# Minibinder variants against a Thermoproteaceae Fe-S oxidoreductase

The target was an Fe-S oxidoreductase from Thermoproteaceae.

Target sequence: MFSCPIGCPSDCCKFETIEEAPVVLEDEIPILTKEAEKIGVKLTFREYGFYNGVKLYKWVIEGWCPFYKGRCTIHEKKPLACRMYPLVLNLKTGEIYLSDKCLWVKINGPKPLDHFPTEKEALRRLVVMLKIK

Starting minibinder: VSEEELLEVARKYREEQRKNRYYRVPKKSEDEEDYSDDYYIGRLAYLALLALRGEATPETLRAMENAYRKLEGKELSAEARIAVEAFRAIRARQ

Backbone model:
């Protein structure tokens, strides 16, 4: 079963390029903005287009996520992209992938979805919200 | 084969895979998927490095065997063969 290894560098919370930064739903922005206000930080979102009429945004992060303090500090307030990590949905093909940025994936190699029960549920919610059939 | 050589192989082949840093989720097991030769070369080098450092698990050894089988019979560069030779040395000690 998927779990963050001891000593994990948390590279999932570090973004070296804009391309790596998470894509979030419009409805997730007020939640993230509210959490950012609690810590005195302003977030930047760039329009990322539409999928099935659902508006998407790139959450612009360069370097460490502002909510990272040795672990993610916004737990149940995380956007679906972070909740489903290391699972990644390719919006062009509908295929589900695993990110090799994750230390667990590097150690264990790609594993079936049943190894990622919590992350699979977040993926299921994203599929519903994006109206994927 | 030295740890430095294995690390260099693992870095090179992992860097060539950075353009596609994502792997299809397998249906049943990793063994049922055919990833690229470069993936298996880098995977084998990385896992051999873990084994030389005393960090291998039984899953590590099985993953090495799978990667080796995917490369069997293929024409490999001298660099790629470093990973294969390291695996052979590790297996011989079993």
């Amino acid at each position: 079963m998927f779990s963050c290894p001891i000593g994990c560098p948390s590279d999932c919370c570090k973004f070296e390029t804009i391309e790596e930064a998470p894509v979030v739903l419009e409805d997730e922005i007020p939640i993230l903005t509210k959490e950012a206000e609690k810590i005195g930080v302003k977030l930047t979102f760039r329009e990322y287009g539409f999928y099935n009429g659902v508006k998407l945004y790139k959450w612009v992060i360069e370097g460490w996520c502002p909510f990272y303090k040795g672990r993610c500090t916004i737990h149940e307030k995380k956007p679906l992209a972070c909740r489903m990590y290391p699972l990644v949905l390719n919006l062009k093909t509908g295929e589900i992938y695993l990110s090799d940025k994750c230390l667990w994936v590097k150690i264990n190699g790609p594993k079936p979805l049943d190894h990622f029960p919590t992350e699979k549920e977040a993926l299921r919610r994203l599929v519903v919200m994006l109206k994927i059939k | 084969v030295s740890e430095e050589e294995l690390l260099e192989v693992a870095r090179k082949y992992r860097e060539e895979q950075r353009k596609n840093r994502y792997y299809r989720v397998p249906k049943k097991s990793e063994d049922e998927e055919d990833y690229s030769d470069d993936y298996y070369i880098g995977r084998l080098a990385y896992l051999a490095l873990l084994a030389l450092r005393g960090e291998a698990t039984p899953e590590t050894l099985r993953a090495m065997e799978n990667a080796y089988r995917k490369l069997e019979g293929k024409e490999l560069s001298a660099e790629a063969r470093i990973a294969v030779e390291a695996f052979r040395a590790i297996r011989a000690r079993q």

All structures here were computed, so every effect on binding is a prediction rather than a measurement.

1. The first swap examined was E30P, which left predicted binding about the same. Binder E30 sat in a loop and only grazed target N108, G109 and P110, while the proline grazed P110 alone. With so little contact to lose, trading a flexible acid for a rigid ring apparently mattered little. The starting design remained the running best.

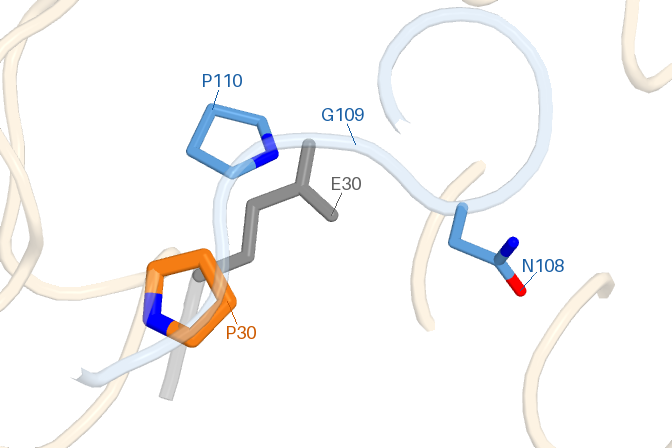
E30P beside target N108, G109 and P110, with the old side chain in gray, the new one in orange and target residues in blue. Each close-up shows one of several predicted models, with close polar atoms joined by dashes; the discussion ignores those that don't recur across predictions.

2. Modelled engagement of the target by the K27R variant intensified. Lysine and arginine both carry a positive charge, and at this binder loop position each merely brushed target P112. Elsewhere, binder E15 gained a salt bridge with target K106, and binder R43 lost its hydrogen bond to the backbone of target I107. The benefit may therefore have been indirect, since the contacts at the swap did not explain it. K27R was carried forward in the running best.

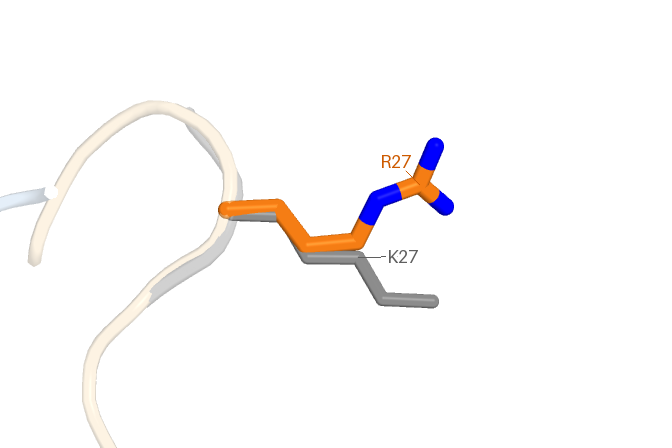
K27R, with no target residue near enough to be drawn.

3. When S29E was tested, it came out far behind the running best in predicted binding. Binder S29, in a loop, had made only glancing contact with target P112, and the variant could not be placed reliably on the target. A longer, charged side chain may have disturbed the loop, although that faint contact did not account for so large a loss. The serine was kept.

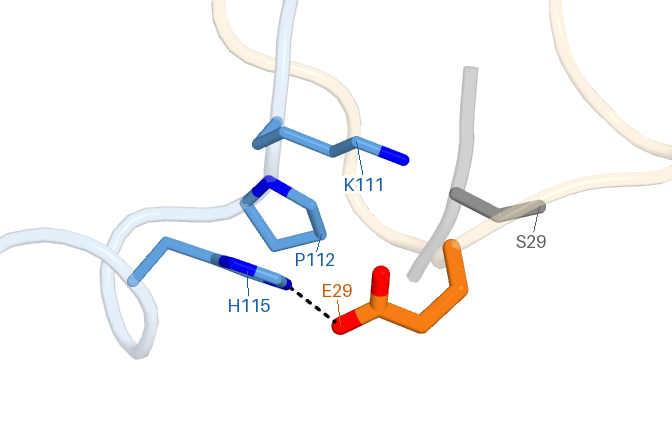
S29E with target K111, P112 and H115.

4. With E55R applied, the binder's hold on the target was predicted to weaken greatly. Binder E55 lay in a loop with no consistent target contact, yet reversing its charge left no dependable binding arrangement. The interface offered no explanation, and an effect on the binder's own fold was only a possibility. The swap was dropped.

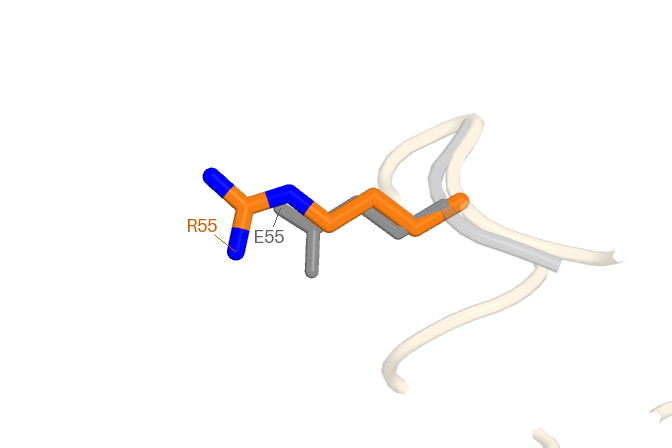
E55R laid onto the earlier design's pose, with no target residue close enough to show.

5. R14I was tried, and modelled binding dropped sharply. Binder R14, in the first helix, had formed a salt bridge with target D100. Isoleucine is short, branched and uncharged, so it could not replace that pairing, which may be why the variant's position on the target became uncertain. The running best kept R14.

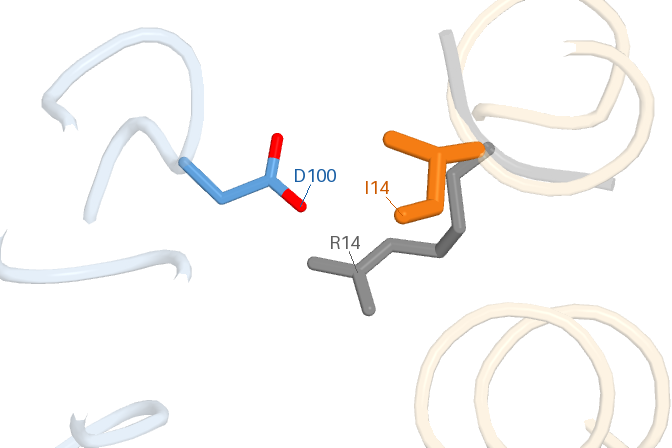
R14I laid onto the earlier design's pose, next to target D100.

6. In predicted binding, the R18H variant was essentially unchanged. From its loop, binder R18 had formed salt bridges with target E16 and E20 and rested against T17, whereas histidine made no lasting contact. Those interactions seemed dispensable, perhaps because binder R21 paired with the same two glutamates in the running best. The swap was not adopted.

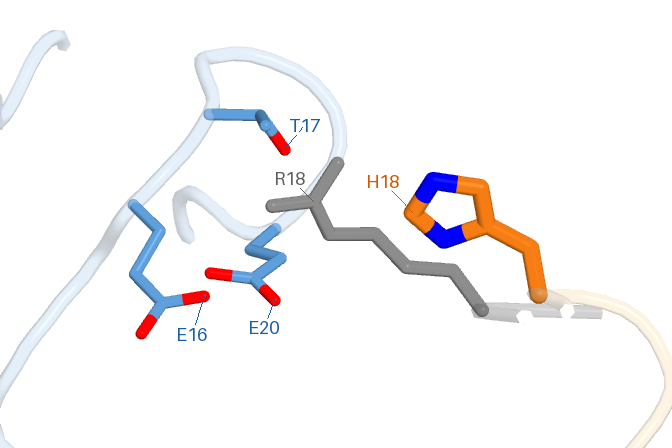
R18H with target E16, T17 and E20.

7. Next, P26Q was examined, and predicted binding was greatly diminished by it. Binder P26, a loop residue, had lain against target P110, K111 and P112. With glutamine, no convincing complex emerged. Proline restricts the backbone and offers a compact nonpolar surface, and a flexible polar side chain probably supplied neither benefit against this proline-rich target loop. The proline stayed.

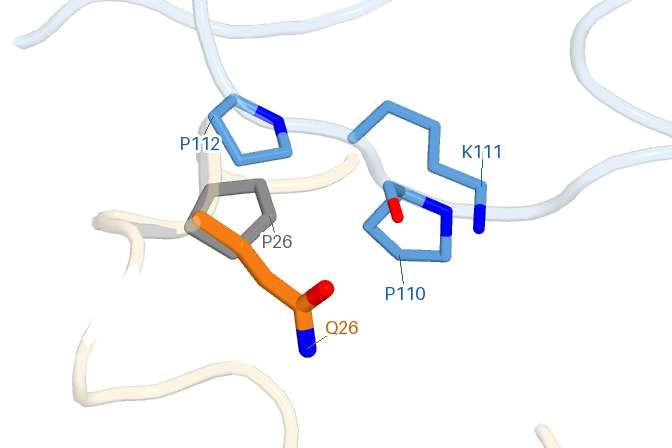
P26Q beside target P110, K111 and P112.

8. Computed engagement of the target by the R21N variant waned severely. Binder R21, in the loop just before the strand, had made salt bridges with target E16 and E20 and a backbone-to-backbone hydrogen bond with D100. The variant had no well-defined placement. Asparagine could in principle keep the backbone bond, so the loss of arginine's charge and reach was the likelier cause. The swap was discarded.

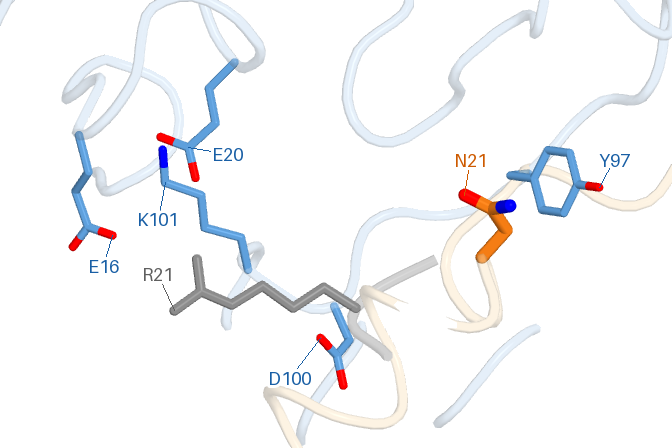
R21N laid onto the earlier design's pose, with target E16, E20, Y97, D100 and K101.

9. On testing, R21A came out behind the running best in the prediction. Alanine also removed the side chain that had paired with target E16 and E20, and the binding arrangement was again uncertain. Both swaps at this loop position pointed to a need for a long, positive residue, though the contacts did not show why alanine cost less than asparagine. Binder R21 was retained.

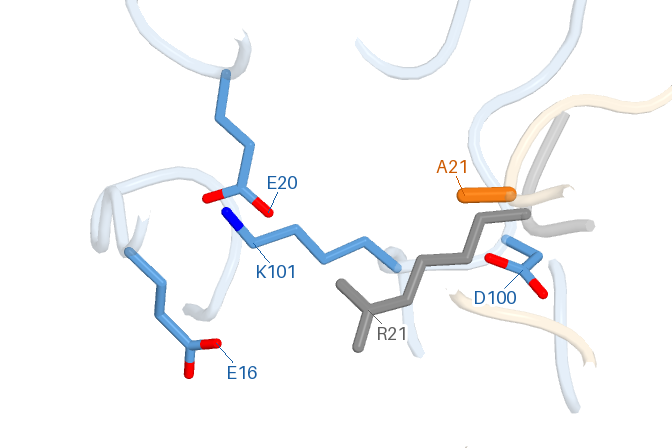
R21A with target E16, E20, D100 and K101.

10. Once E30N was applied, association with the target was expected to weaken greatly. In the running best, which now carried K27R, binder loop residue E30 leaned on target P110. The shorter, neutral asparagine gave no trustworthy pose. Charge or length may have helped to arrange the loop, but the contact alone did not explain the size of the drop. E30 stayed.

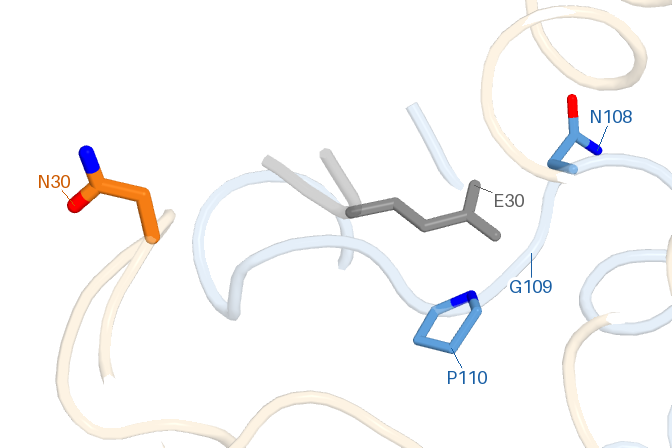
E30N laid onto the earlier design's pose, near target N108, G109 and P110.

11. E30D was tried, and binding fell in the model. Aspartate kept the negative charge on a shorter side chain and exchanged the contact with target P110 for packing and a salt bridge with target K111. Binder R43 regained its hydrogen bond to the target I107 backbone, while binder E15 lost its salt bridge with target K106. The new interactions apparently did not make up for the old ones, and the running best stood.

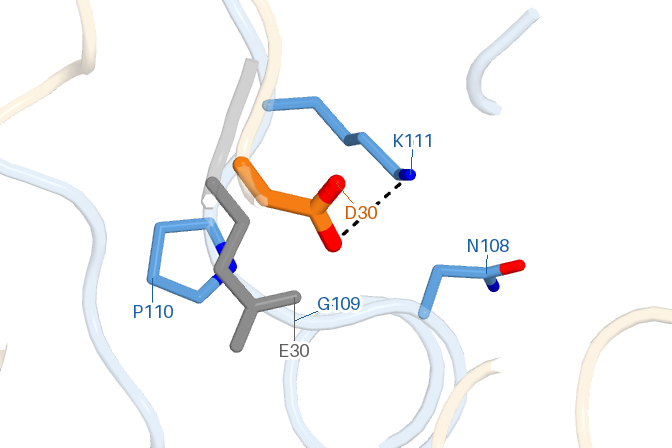
E30D with target N108, G109, P110 and K111.

12. Binding-wise, the Y46D variant was predicted to be impaired. Binder Y46, in the second helix, had pressed against target K106 and I107, but aspartate held no stable contact. Binder E15 also lost its salt bridge with target K106, and binder Y39 came away from target P110. In return, binder R21 paired with target D100, and target I107 gained packing from binder L47 and a backbone hydrogen bond from binder R43. A broad ring probably suited this partly nonpolar patch better than a small acid did, so Y46 was kept.

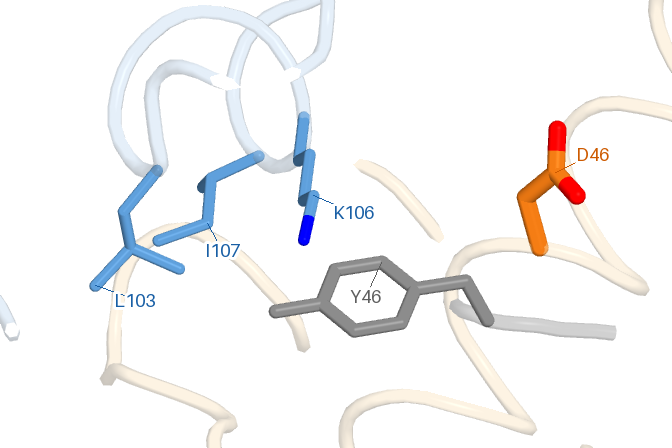
Y46D beside target L103, K106 and I107.

13. Here Y22Q was examined, and it diminished predicted binding. Binder Y22, on the strand, had covered target V88, Y97 and S99, whereas glutamine reached only V88 and Y97. New hydrogen bonds ran from binder Y23 to target D100 and from binder R43 to the target I107 backbone. They seemingly did not compensate for losing a flat aromatic surface against the target's strands. The swap was set aside.

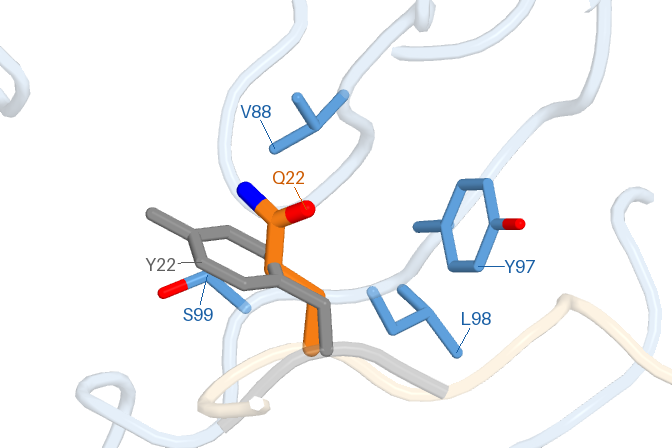
Y22Q with target V88, Y97, L98 and S99.

14. Predicted engagement of the target by the Y35L variant waned steeply. Binder Y35, in a loop, had been one of several residues gathered around target P110, and with leucine the complex could not be modelled with confidence. Aromatic rings stack well on proline, which suggested that hydrophobicity alone was not enough here. The tyrosine remained.

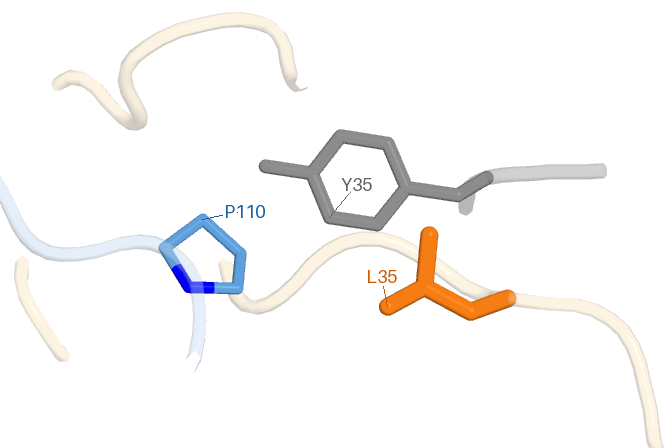
Y35L next to target P110.

15. When E30H was tested, its modelled binding came out far behind the running best. Binder E30 had rested on target P110, and the histidine variant found no reliable placement. Like asparagine, histidine removed the negative charge and cost more than aspartate did. Charge may thus have mattered in this version of the loop, although uncharged proline had been tolerated in the starting design. The swap was not kept.

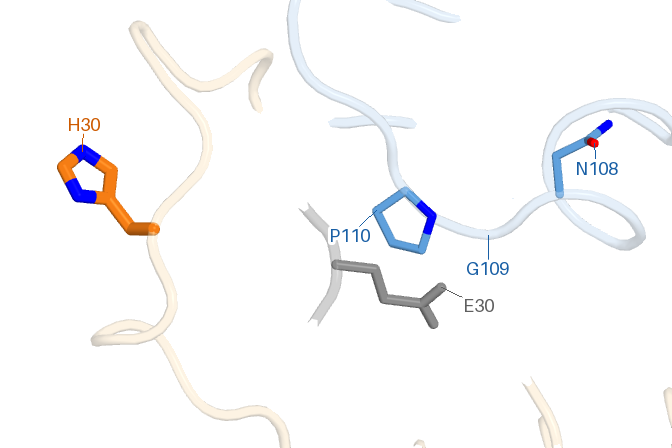
E30H laid onto the earlier design's pose, with target N108, G109 and P110.

16. With Y23V applied, binding to the target was predicted to strengthen greatly. This binder strand position kept its backbone hydrogen bond with target L98 and its contact with P110, but valine packed against target L98 in place of D100. Binder R14 now settled against target D100 as well. Valine favors strand geometry and suits a leucine neighbor, and removing the bulky ring may have made room for R14. Y23V joined K27R in the running best.

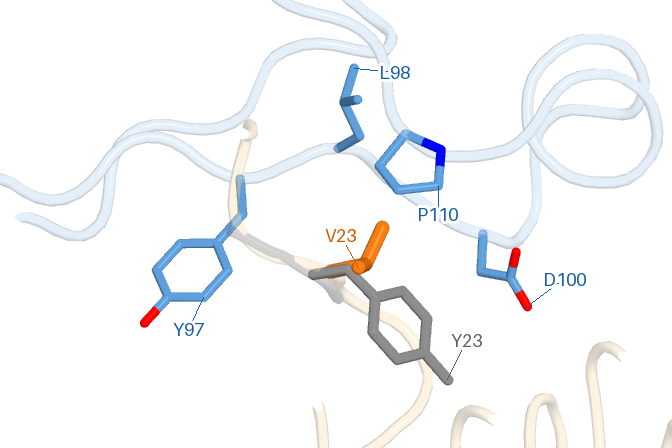
Y23V with target Y97, L98, D100 and P110.

17. E30P was tried again, now alongside K27R and Y23V, and computed binding dropped. Proline touched target P110 just as glutamate had, but packing was lost between binder R14 and target D100, binder E15 and target K106, and binder V23 and target L98. A stiffer loop may have shifted the binder enough to loosen these contacts. The starting design had lacked them, which could explain why the same swap was neutral there. E30 was retained.

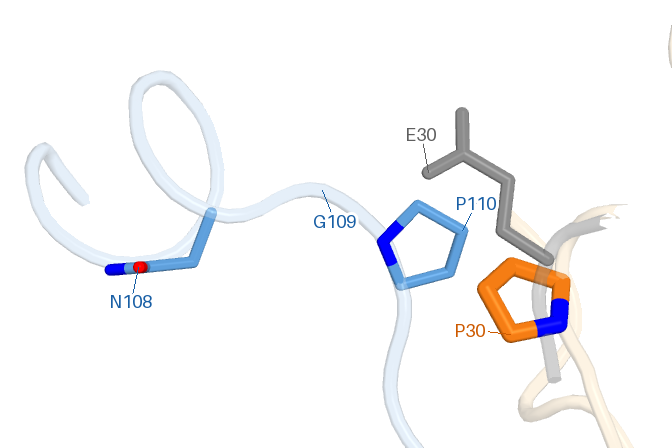
E30P near target N108, G109 and P110.

The best design overall carried K27R and Y23V. Its predicted binding was far better than that of the starting design, and its interface was modelled with confidence.

Final sequence: VSEEELLEVARKYREEQRKNRYVRVPRKSEDEEDYSDDYYIGRLAYLALLALRGEATPETLRAMENAYRKLEGKELSAEARIAVEAFRAIRARQ

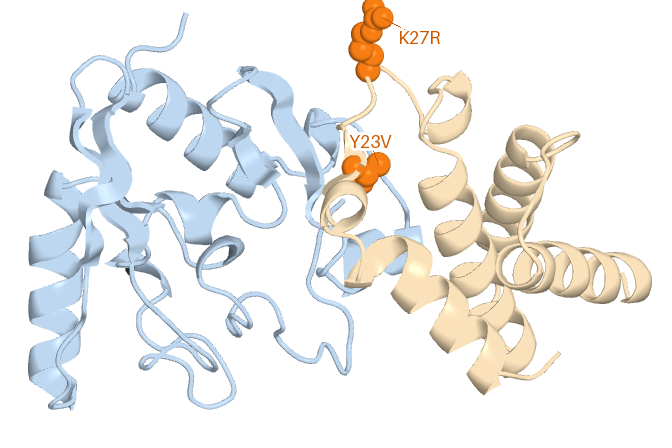
The whole final complex, with the target in pale blue, the binder in pale orange and the side chains changed by K27R and Y23V as orange spheres.

For this target, the predictions favored a short binder strand and its flanking residues running along the target's strand, with backbone hydrogen bonds from binder R21, V23 and V25 to target D100, L98 and I96, respectively. Along that binder stretch they preferred a long positive side chain at 21, an aromatic ring at 22, a small branched hydrophobic residue at 23, proline at 26 and, for less clear reasons, arginine over lysine at 27. Around it, they favored binder R14 against target D100, tyrosine at binder position 35 against target P110, and tyrosine at binder position 46 against target K106 and I107. No replacement improved on glutamate at binder position 30. Binder E15, R24, V25, Y39 and R43 also made contacts in the final model, but were never varied.

The predictions disfavored replacing binder Y22, P26, Y35 or Y46 with the ringless side chains tried, removing the charge at binder 14 or 21, and stiffening the loop at 30 in the improved design. S29E and E55R were also costly despite little or no target contact at those positions. Overall, the models favored preserving close packing along the strand and around target P110 over gaining an extra salt bridge or hydrogen bond at its expense.